Client: The target is molybdopterin-guanine dinucleotide biosynthesis protein B from Oxalobacteraceae.

Target sequence: MTAPVLGIAGWSGSGKTALLEYVLPRLSSQGLRINVIKHTHHEPSSEDRRKDSFRLHAAGAAKVLVASSSRGREPDLDKLLRCQSATDLILVEGFKNAPIPKLEIYRPGLGEPALYPHDSHVIAVATDSPPPRIVRQRLIWLDIQKPAQVLSWIQLYIGMQMCEMQMRPVQQAVIL

Starting minibinder: MDEKTLENIKESDKEFIEEMLKVFEKLAKNGSNEKRKKILFKAFIQFAEDKKEWLEEYKEVIKERDKKA

Predicted starting complex, target first:
Amino acid sequence: MTAPVLGIAGWSGSGKTALLEYVLPRLSSQGLRINVIKHTHHEPSSEDRRKDSFRLHAAGAAKVLVASSSRGREPDLDKLLRCQSATDLILVEGFKNAPIPKLEIYRPGLGEPALYPHDSHVIAVATDSPPPRIVRQRLIWLDIQKPAQVLSWIQLYIGMQMCEMQMRPVQQAVIL
Amino acid sequence: MDEKTLENIKESDKEFIEEMLKVFEKLAKNGSNEKRKKILFKAFIQFAEDKKEWLEEYKEVIKERDKKA
């Protein structure tokens, strides 16, 4: 894998696209090239695909791929990730069941179940409510109402992953 | 309130901060891009300050719920 991958997951209406529109210009201004893969449950028209792509490009994405479920078939995220051109960061909007490191946007007021209790790939939760009484360990809790806090965590996570990739590509290829 | 929940959150934050300190140590040794190091350091300070405020706000929420019990 040549670039860090971070998922932005959450139920419809949780604010995934709004968060991306906040972080993309701020990350892009740091000189990062950012590819976005967005999952949509509807088979989008050509116009819908252009509108989604335009909004994310306008926010600062270098490339945008909109992938849809069709006839009950989910897009193959692993294949989409392997086909990405050279980039500094891949942000994946949606694909909440994918086994990738992800930030969950959790708004209990939507009435949908949280992802983090049953998905060990959720590494941070941005929420508008106090954390529940019993939480999984190794989660970073963030306030979705303070998007600069969420951005700062994203920046640190990316930096950590870029540092690990620079330090380990040969060792991982050799060790088993 | 839920002291175990608060302790889990603090421990997770501590582990993340410790990993970030290792990242900064490696960056100092490698002569990495100074602009990127400056950006990461600012993000680190912002994260730590925000987390301190967040924990204090959370403690106040717990106190208010305990008064209702």

Consultant: The structures, and whether each edit strengthens or weakens binding, are computed predictions with no measurement behind them.

Client: What happens with Met20 to Tyr, Ile39 to Arg and Phe47 to Asn in the binder?

Consultant: This is a much poorer predicted binder than the start, with no reliable placement on the target. Originally, Met20 in helix 1 meets target Leu156 and Met160, while in helix 2 Ile39 meets target Gln30 and Phe47 covers target Ile140, Trp153 and Leu156. Putting polar Asn on that greasy patch is a plausible cause.

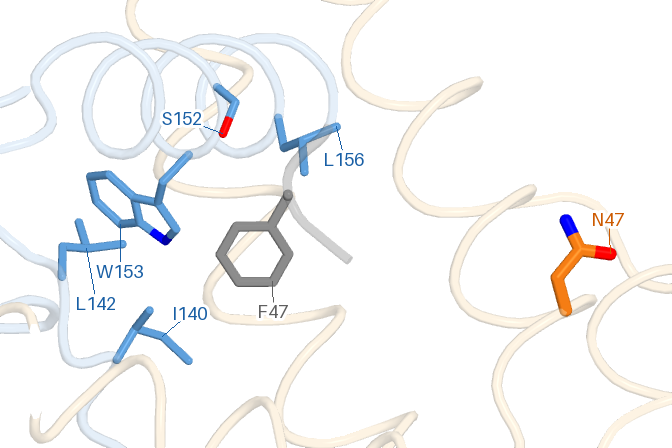
Phe47 to Asn, overlaid on the earlier pose, with the old side chain gray, the new orange, and target residues including Ile140, Trp153 and Leu156 blue. In every panel, a dashed line is a polar contact in that particular model; only those that persist from model to model count as bonds in the text.

Client: What about Ile9 to Met and Phe44 to Tyr?

Consultant: The pair is expected to hurt. Met9 in helix 1 keeps Ile's contacts with target Pro131 and Trp141, but Tyr44 in helix 2 only grazes target Leu156, where Phe rested. The binder also loses its salt bridge and hydrogen bond to target Arg133.

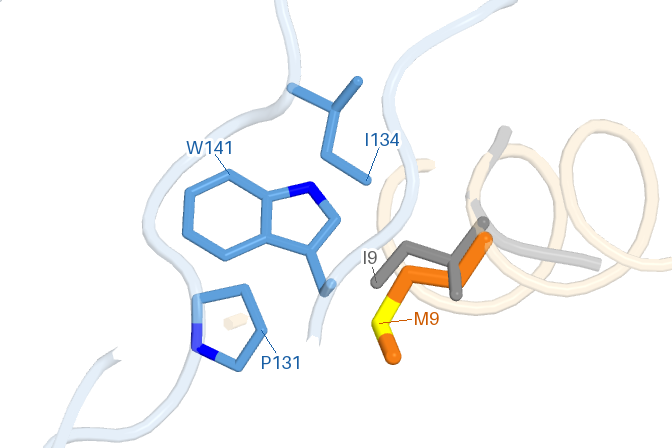
Ile9 to Met beside target Pro131, Ile134 and Trp141.

Client: And Trp54 to Tyr with Leu55 to Ile, in helix 2?

Consultant: That gives a better predicted binder, which becomes the current lead. Tyr54 keeps Trp's contacts with target Pro131 and Trp141 and adds Leu142, so the smaller ring may fit more comfortably. Position 55 makes no lasting contact either way, though it could contribute through helix packing.

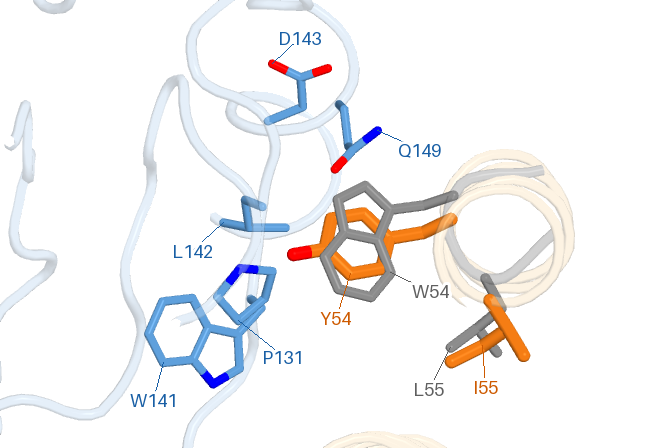
Trp54 to Tyr and Leu55 to Ile near target Pro131, Trp141 and Leu142.

Client: How do Met1 to Pro, Lys35 to His and Glu57 to Lys fare?

Consultant: They are expected to help, and join the previous pair in the current lead. Met1, at the binder's tip, only brushed target Arg133, whereas Pro1 lies against target Pro130 and Pro131, plausibly a snug fit of nonpolar rings. In helix 2, position 35 stays off the target, and Lys57 trades Glu's salt bridge with target Lys146 for a faint contact with Asp143. No edit can be credited alone.

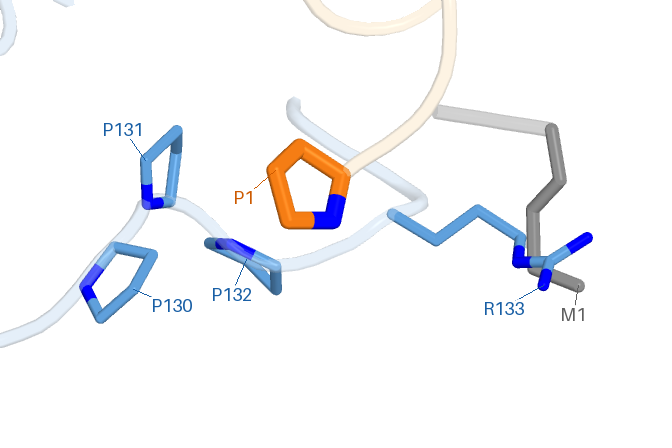
Met1 to Pro near target Pro130, Pro131 and Arg133, with the old binder overlaid on the new pose.

Client: What of Ile9 to Ala and Asp13 to Asn?

Consultant: The design is a far poorer predicted binder than the current lead, and its pose is uncertain. Asp13 in helix 1 only skimmed target Ile140, so losing Ile9's bulk against target Pro131 and Trp141 seems the likelier cause.

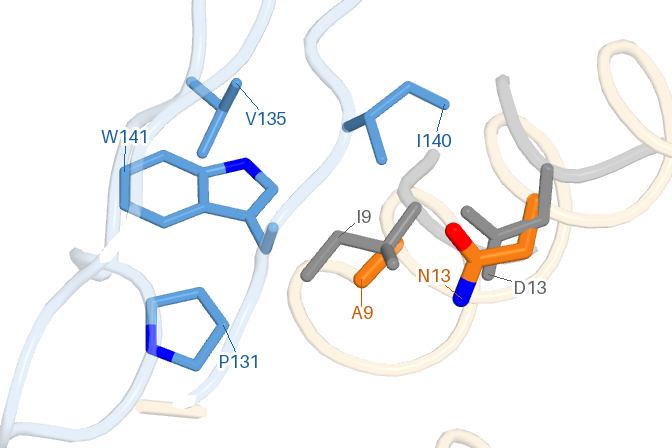
Ile9 to Ala and Asp13 to Asn near target Pro131, Ile140 and Trp141.

Client: Suppose helix 1 takes Lys4 to Glu, Thr5 to Ala and Ile9 to Ala?

Consultant: Expect that to hurt badly. Ala5 lacks the hydroxyl with which Thr can bond to the backbone of target Arg133, and it loses target Pro131 and Val135. Ala9 hardly reaches target Pro131 or Trp141. Position 4 has no stable contact before or after.

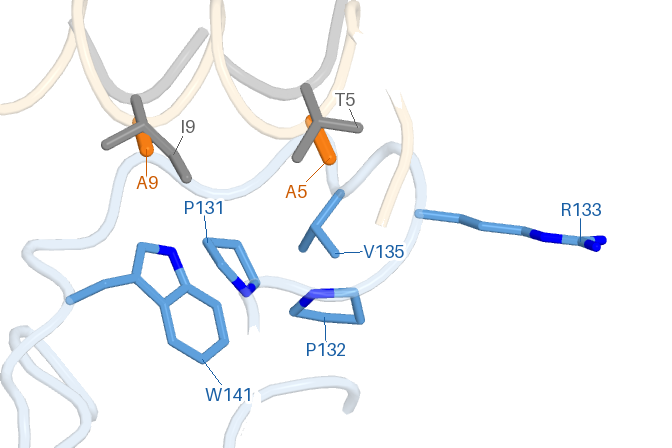
Thr5 to Ala and Ile9 to Ala near target Pro131, Arg133, Val135 and Trp141.

Client: And Ile9 to Ala, Leu40 to Gln and Tyr58 to Leu?

Consultant: This is a much poorer predicted binder, with looser contacts at each site. Ala9 only grazes target Trp141. In helix 2, polar Gln40 loses Leu's close fit on target Leu156 and Gly159, and Leu58 fails to replace Tyr's ring against target Pro130 and Pro131.

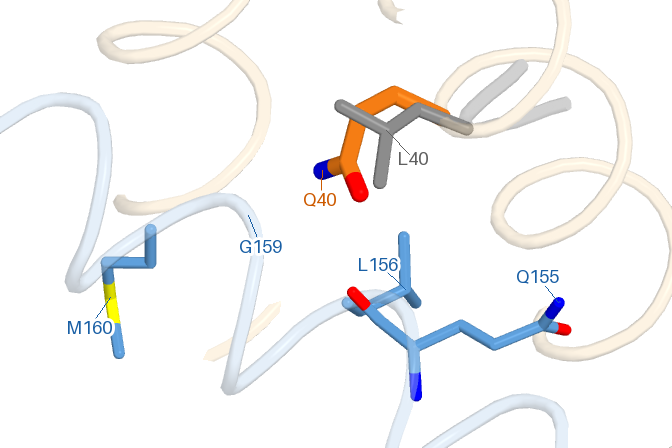
Leu40 to Gln beside target Gln155, Leu156, Gly159 and Met160.

Client: What about just Thr5 to Ala and Ile9 to Ala?

Consultant: These are expected to hurt greatly even without the Lys4 edit. Both alanines make only faint contacts, the hydrogen bond to target Arg133 goes, and binder Pro1 leaves the target's prolines. New salt bridges elsewhere apparently cannot compensate.

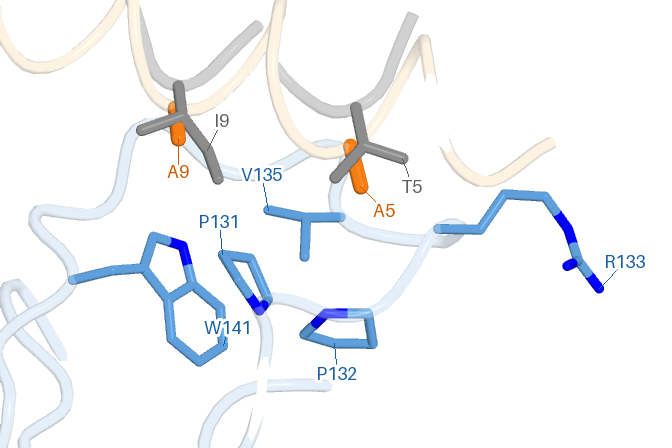
Thr5 to Ala and Ile9 to Ala near target Pro131, Pro132, Arg133 and Trp141.

Client: How about Leu6 to Thr, Ser12 to Asn and Phe44 to Ala?

Consultant: The result is a far poorer predicted binder. In helix 1, position 6 stays clear of the target, while Asn12 extends Ser's backbone hydrogen bonding from target Arg138 to Arg136 and Leu139. However, Ala44 scarcely reaches target Leu156, and binder Pro1 and Asp2 lose their partners. Those losses may outweigh the extra bonds.

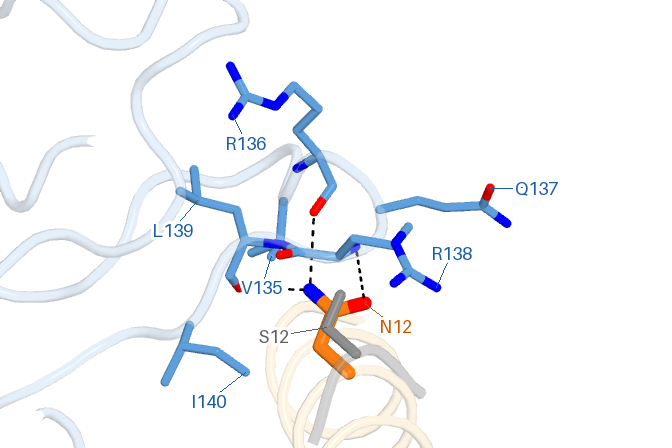
Ser12 to Asn beside target Arg136, Gln137, Arg138 and Leu139.

Client: What do Pro1 to Ile, Phe16 to Ile and Leu40 to Lys do?

Consultant: They are expected to hurt severely, and no dependable pose emerges. Phe16 in helix 1 spanned target Ile140, Trp153, Leu156 and Met160. Shrinking it, adding a charge beside target Leu156 and removing Pro1's ring could all contribute.

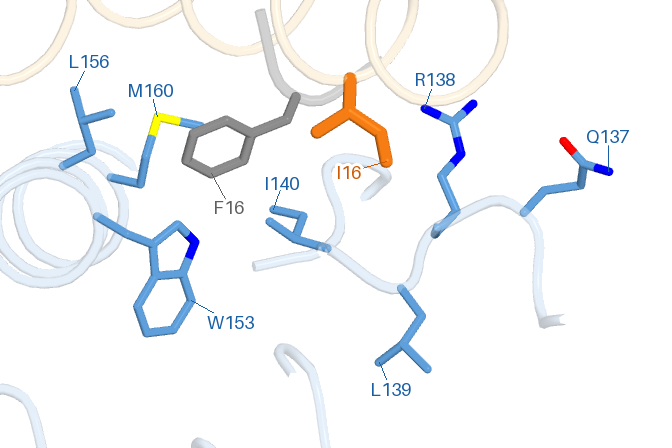
Phe16 to Ile near target Ile140, Trp153, Leu156 and Met160.

Client: And Asp13 to Asn with Met20 to Ile?

Consultant: That makes a poorer predicted binder. The edited sites keep their partners, target Ile140 faintly for Asn13 and target Leu156 and Met160 for Ile20, so their contacts don't explain it. Branched Ile may disturb its neighbors, since binder Phe44 loses target Leu156.

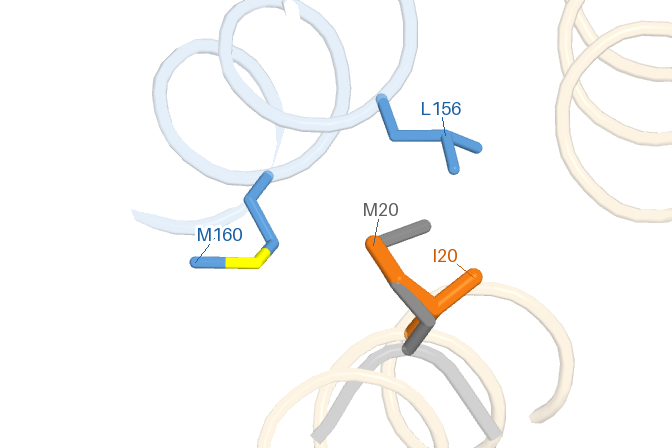
Met20 to Ile beside target Leu156 and Met160.

Client: What if Met20 to Ile comes with Leu40 to Gln?

Consultant: This pairing is expected to hurt. Ile20 keeps Met's partners, but Gln40 only skims target Leu156 and Gly159, a surface probably better suited to Leu. Binder Phe44 again loses target Leu156, and Phe16 loses target Met160.

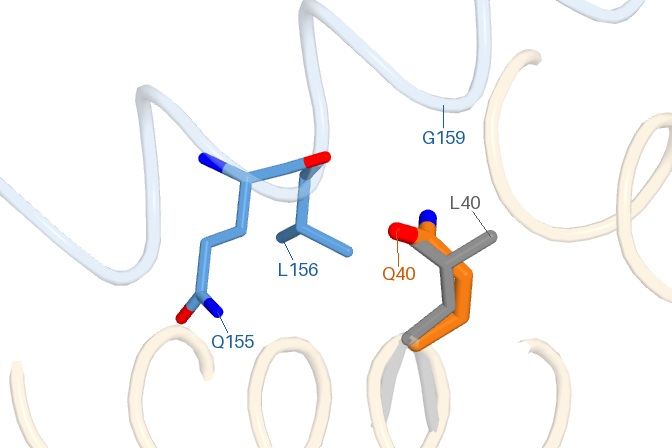
Leu40 to Gln near target Gln155, Leu156 and Gly159.

Client: What about Phe16 to Trp, Asn30 to Arg and Leu40 to Ala?

Consultant: It is a much poorer predicted binder. Trp16 keeps target Ile140 and Leu156 but loses Trp153 and Met160, suggesting the larger ring fits less well. Ala40 is too short to rest firmly on target Leu156 and Gly159. Binder position 30, in helix 1, stays off the target.

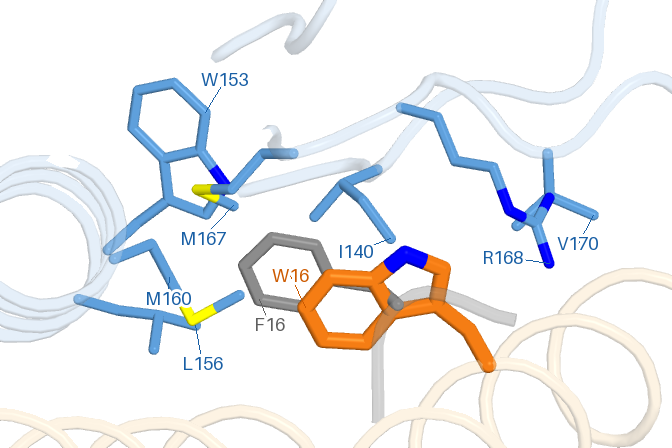
Phe16 to Trp near target Ile140, Trp153, Leu156 and Met160.

Client: And Leu40 to Lys, Gln46 to Asp and Lys51 to Ser, all in helix 2?

Consultant: Together they are expected to hurt a great deal, and the binder shifts position. Charged Lys40 only brushes target Leu156, and shorter Asp46 loosens Gln's contact with target Ser152. Ser51 loses Lys's hydrogen bond to the backbone of target Trp141, probably for lack of reach.

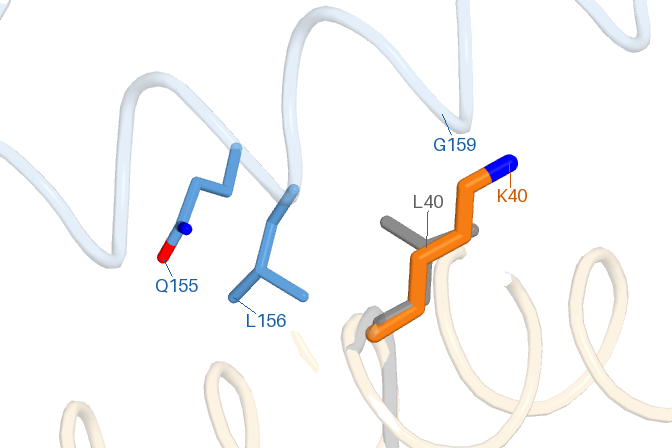
Leu40 to Lys near target Gln155, Leu156 and Gly159.

Client: How do Met20 to Phe and Phe44 to Met compare?

Consultant: Predicted binding is about unchanged, so the current lead stays. Phe20 still meets target Leu156 and Met160, and Met44 still meets target Leu156. The swap may be tolerated because it preserves the combined nonpolar bulk.

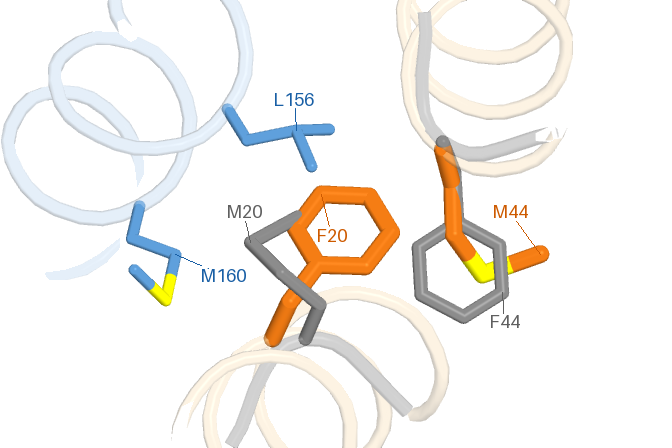
Met20 to Phe and Phe44 to Met beside target Leu156 and Met160.

Client: What of Phe44 to Ile and Gln46 to Asn?

Consultant: Those yield a poorer predicted binder. Both side chains are shorter, which may be why the contacts of position 44 with target Leu156 and position 46 with target Ser152 turn faint.

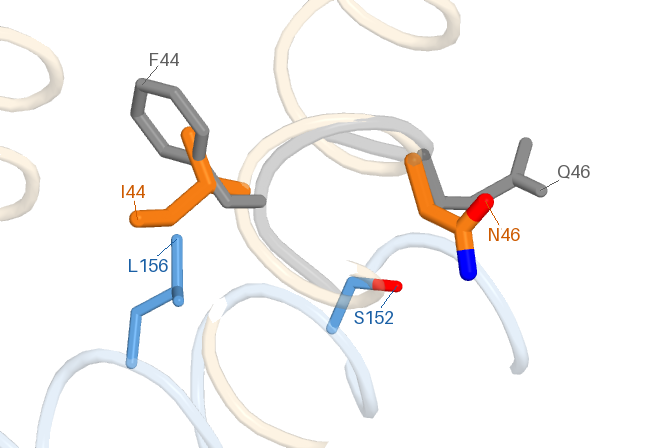
Phe44 to Ile and Gln46 to Asn near target Ser152 and Leu156.

Client: And Ile9 to Ala, Lys26 to Arg and Ile39 to Leu?

Consultant: This set is expected to hurt heavily. Leu39 keeps target Gln30, and Arg26 in helix 1 keeps target Cys163 while losing Met167. Ala9 again hardly reaches target Trp141. It is the main suspect, since every design carrying it fares much worse, though it never appears alone.

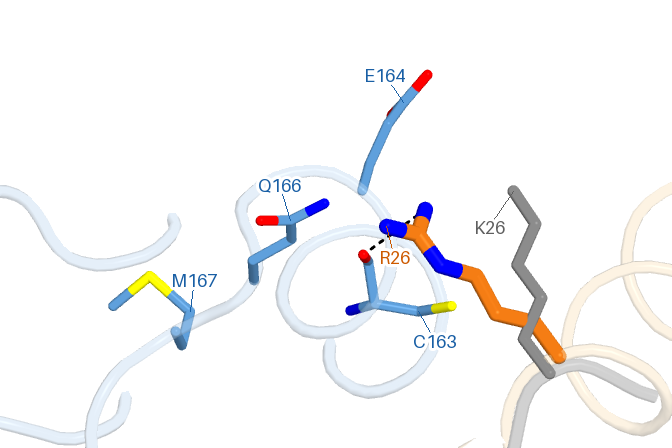
Lys26 to Arg near target Cys163 and Met167.

Client: What about Met20 to Val, Ile39 to Tyr and Phe47 to Val?

Consultant: The design is a far poorer predicted binder, in a shifted pose. Val20 loses target Leu156, Tyr39 moves from target Gln30 to Gln155, and Val47 loses target Ile140 while gaining Ser152. The small valines probably underfill the nonpolar patch.

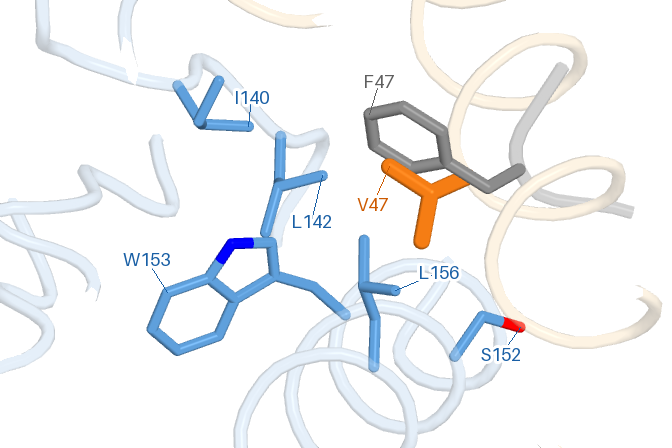
Phe47 to Val near target Ile140, Ser152, Trp153 and Leu156.

Client: Which design is best overall?

Consultant: The current lead, carrying Met1 to Pro, Lys35 to His, Trp54 to Tyr, Leu55 to Ile and Glu57 to Lys. It is a better predicted binder than the start, with a confidently modelled interface.

Final sequence: PDEKTLENIKESDKEFIEEMLKVFEKLAKNGSNEHRKKILFKAFIQFAEDKKEYIEKYKEVIKERDKKA

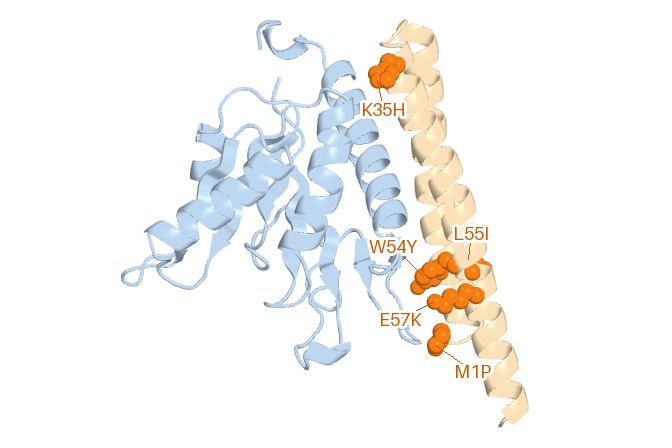
The final complex, with the target pale blue, the binder pale orange and side chains that differ from the start as orange spheres.

Client: So what does this target want from a binder?

Consultant: The predictions favor covering two largely nonpolar patches. Around target Ile140, Trp153, Leu156 and Met160, they favor Phe at binder positions 16 and 47, Leu at 40, and Met and Phe at 20 and 44, in either order. Around target Pro130, Pro131 and Trp141, they favor binder Pro1, a substantial nonpolar side chain such as Ile at 9, and Tyr at 54 and 58.

Polar contacts support these patches: binder Asp2 pairs with target Arg133, while binder Thr5, Ser12 and Lys51 hydrogen-bond to the target's backbone. Most edits come in groups, so individual roles are inferred. Still, the predictions argue against Ala at 5 and 9, small or polar residues at 40 and 47, Ile or Trp at 16, and giving up close nonpolar packing for extra hydrogen bonds or salt bridges.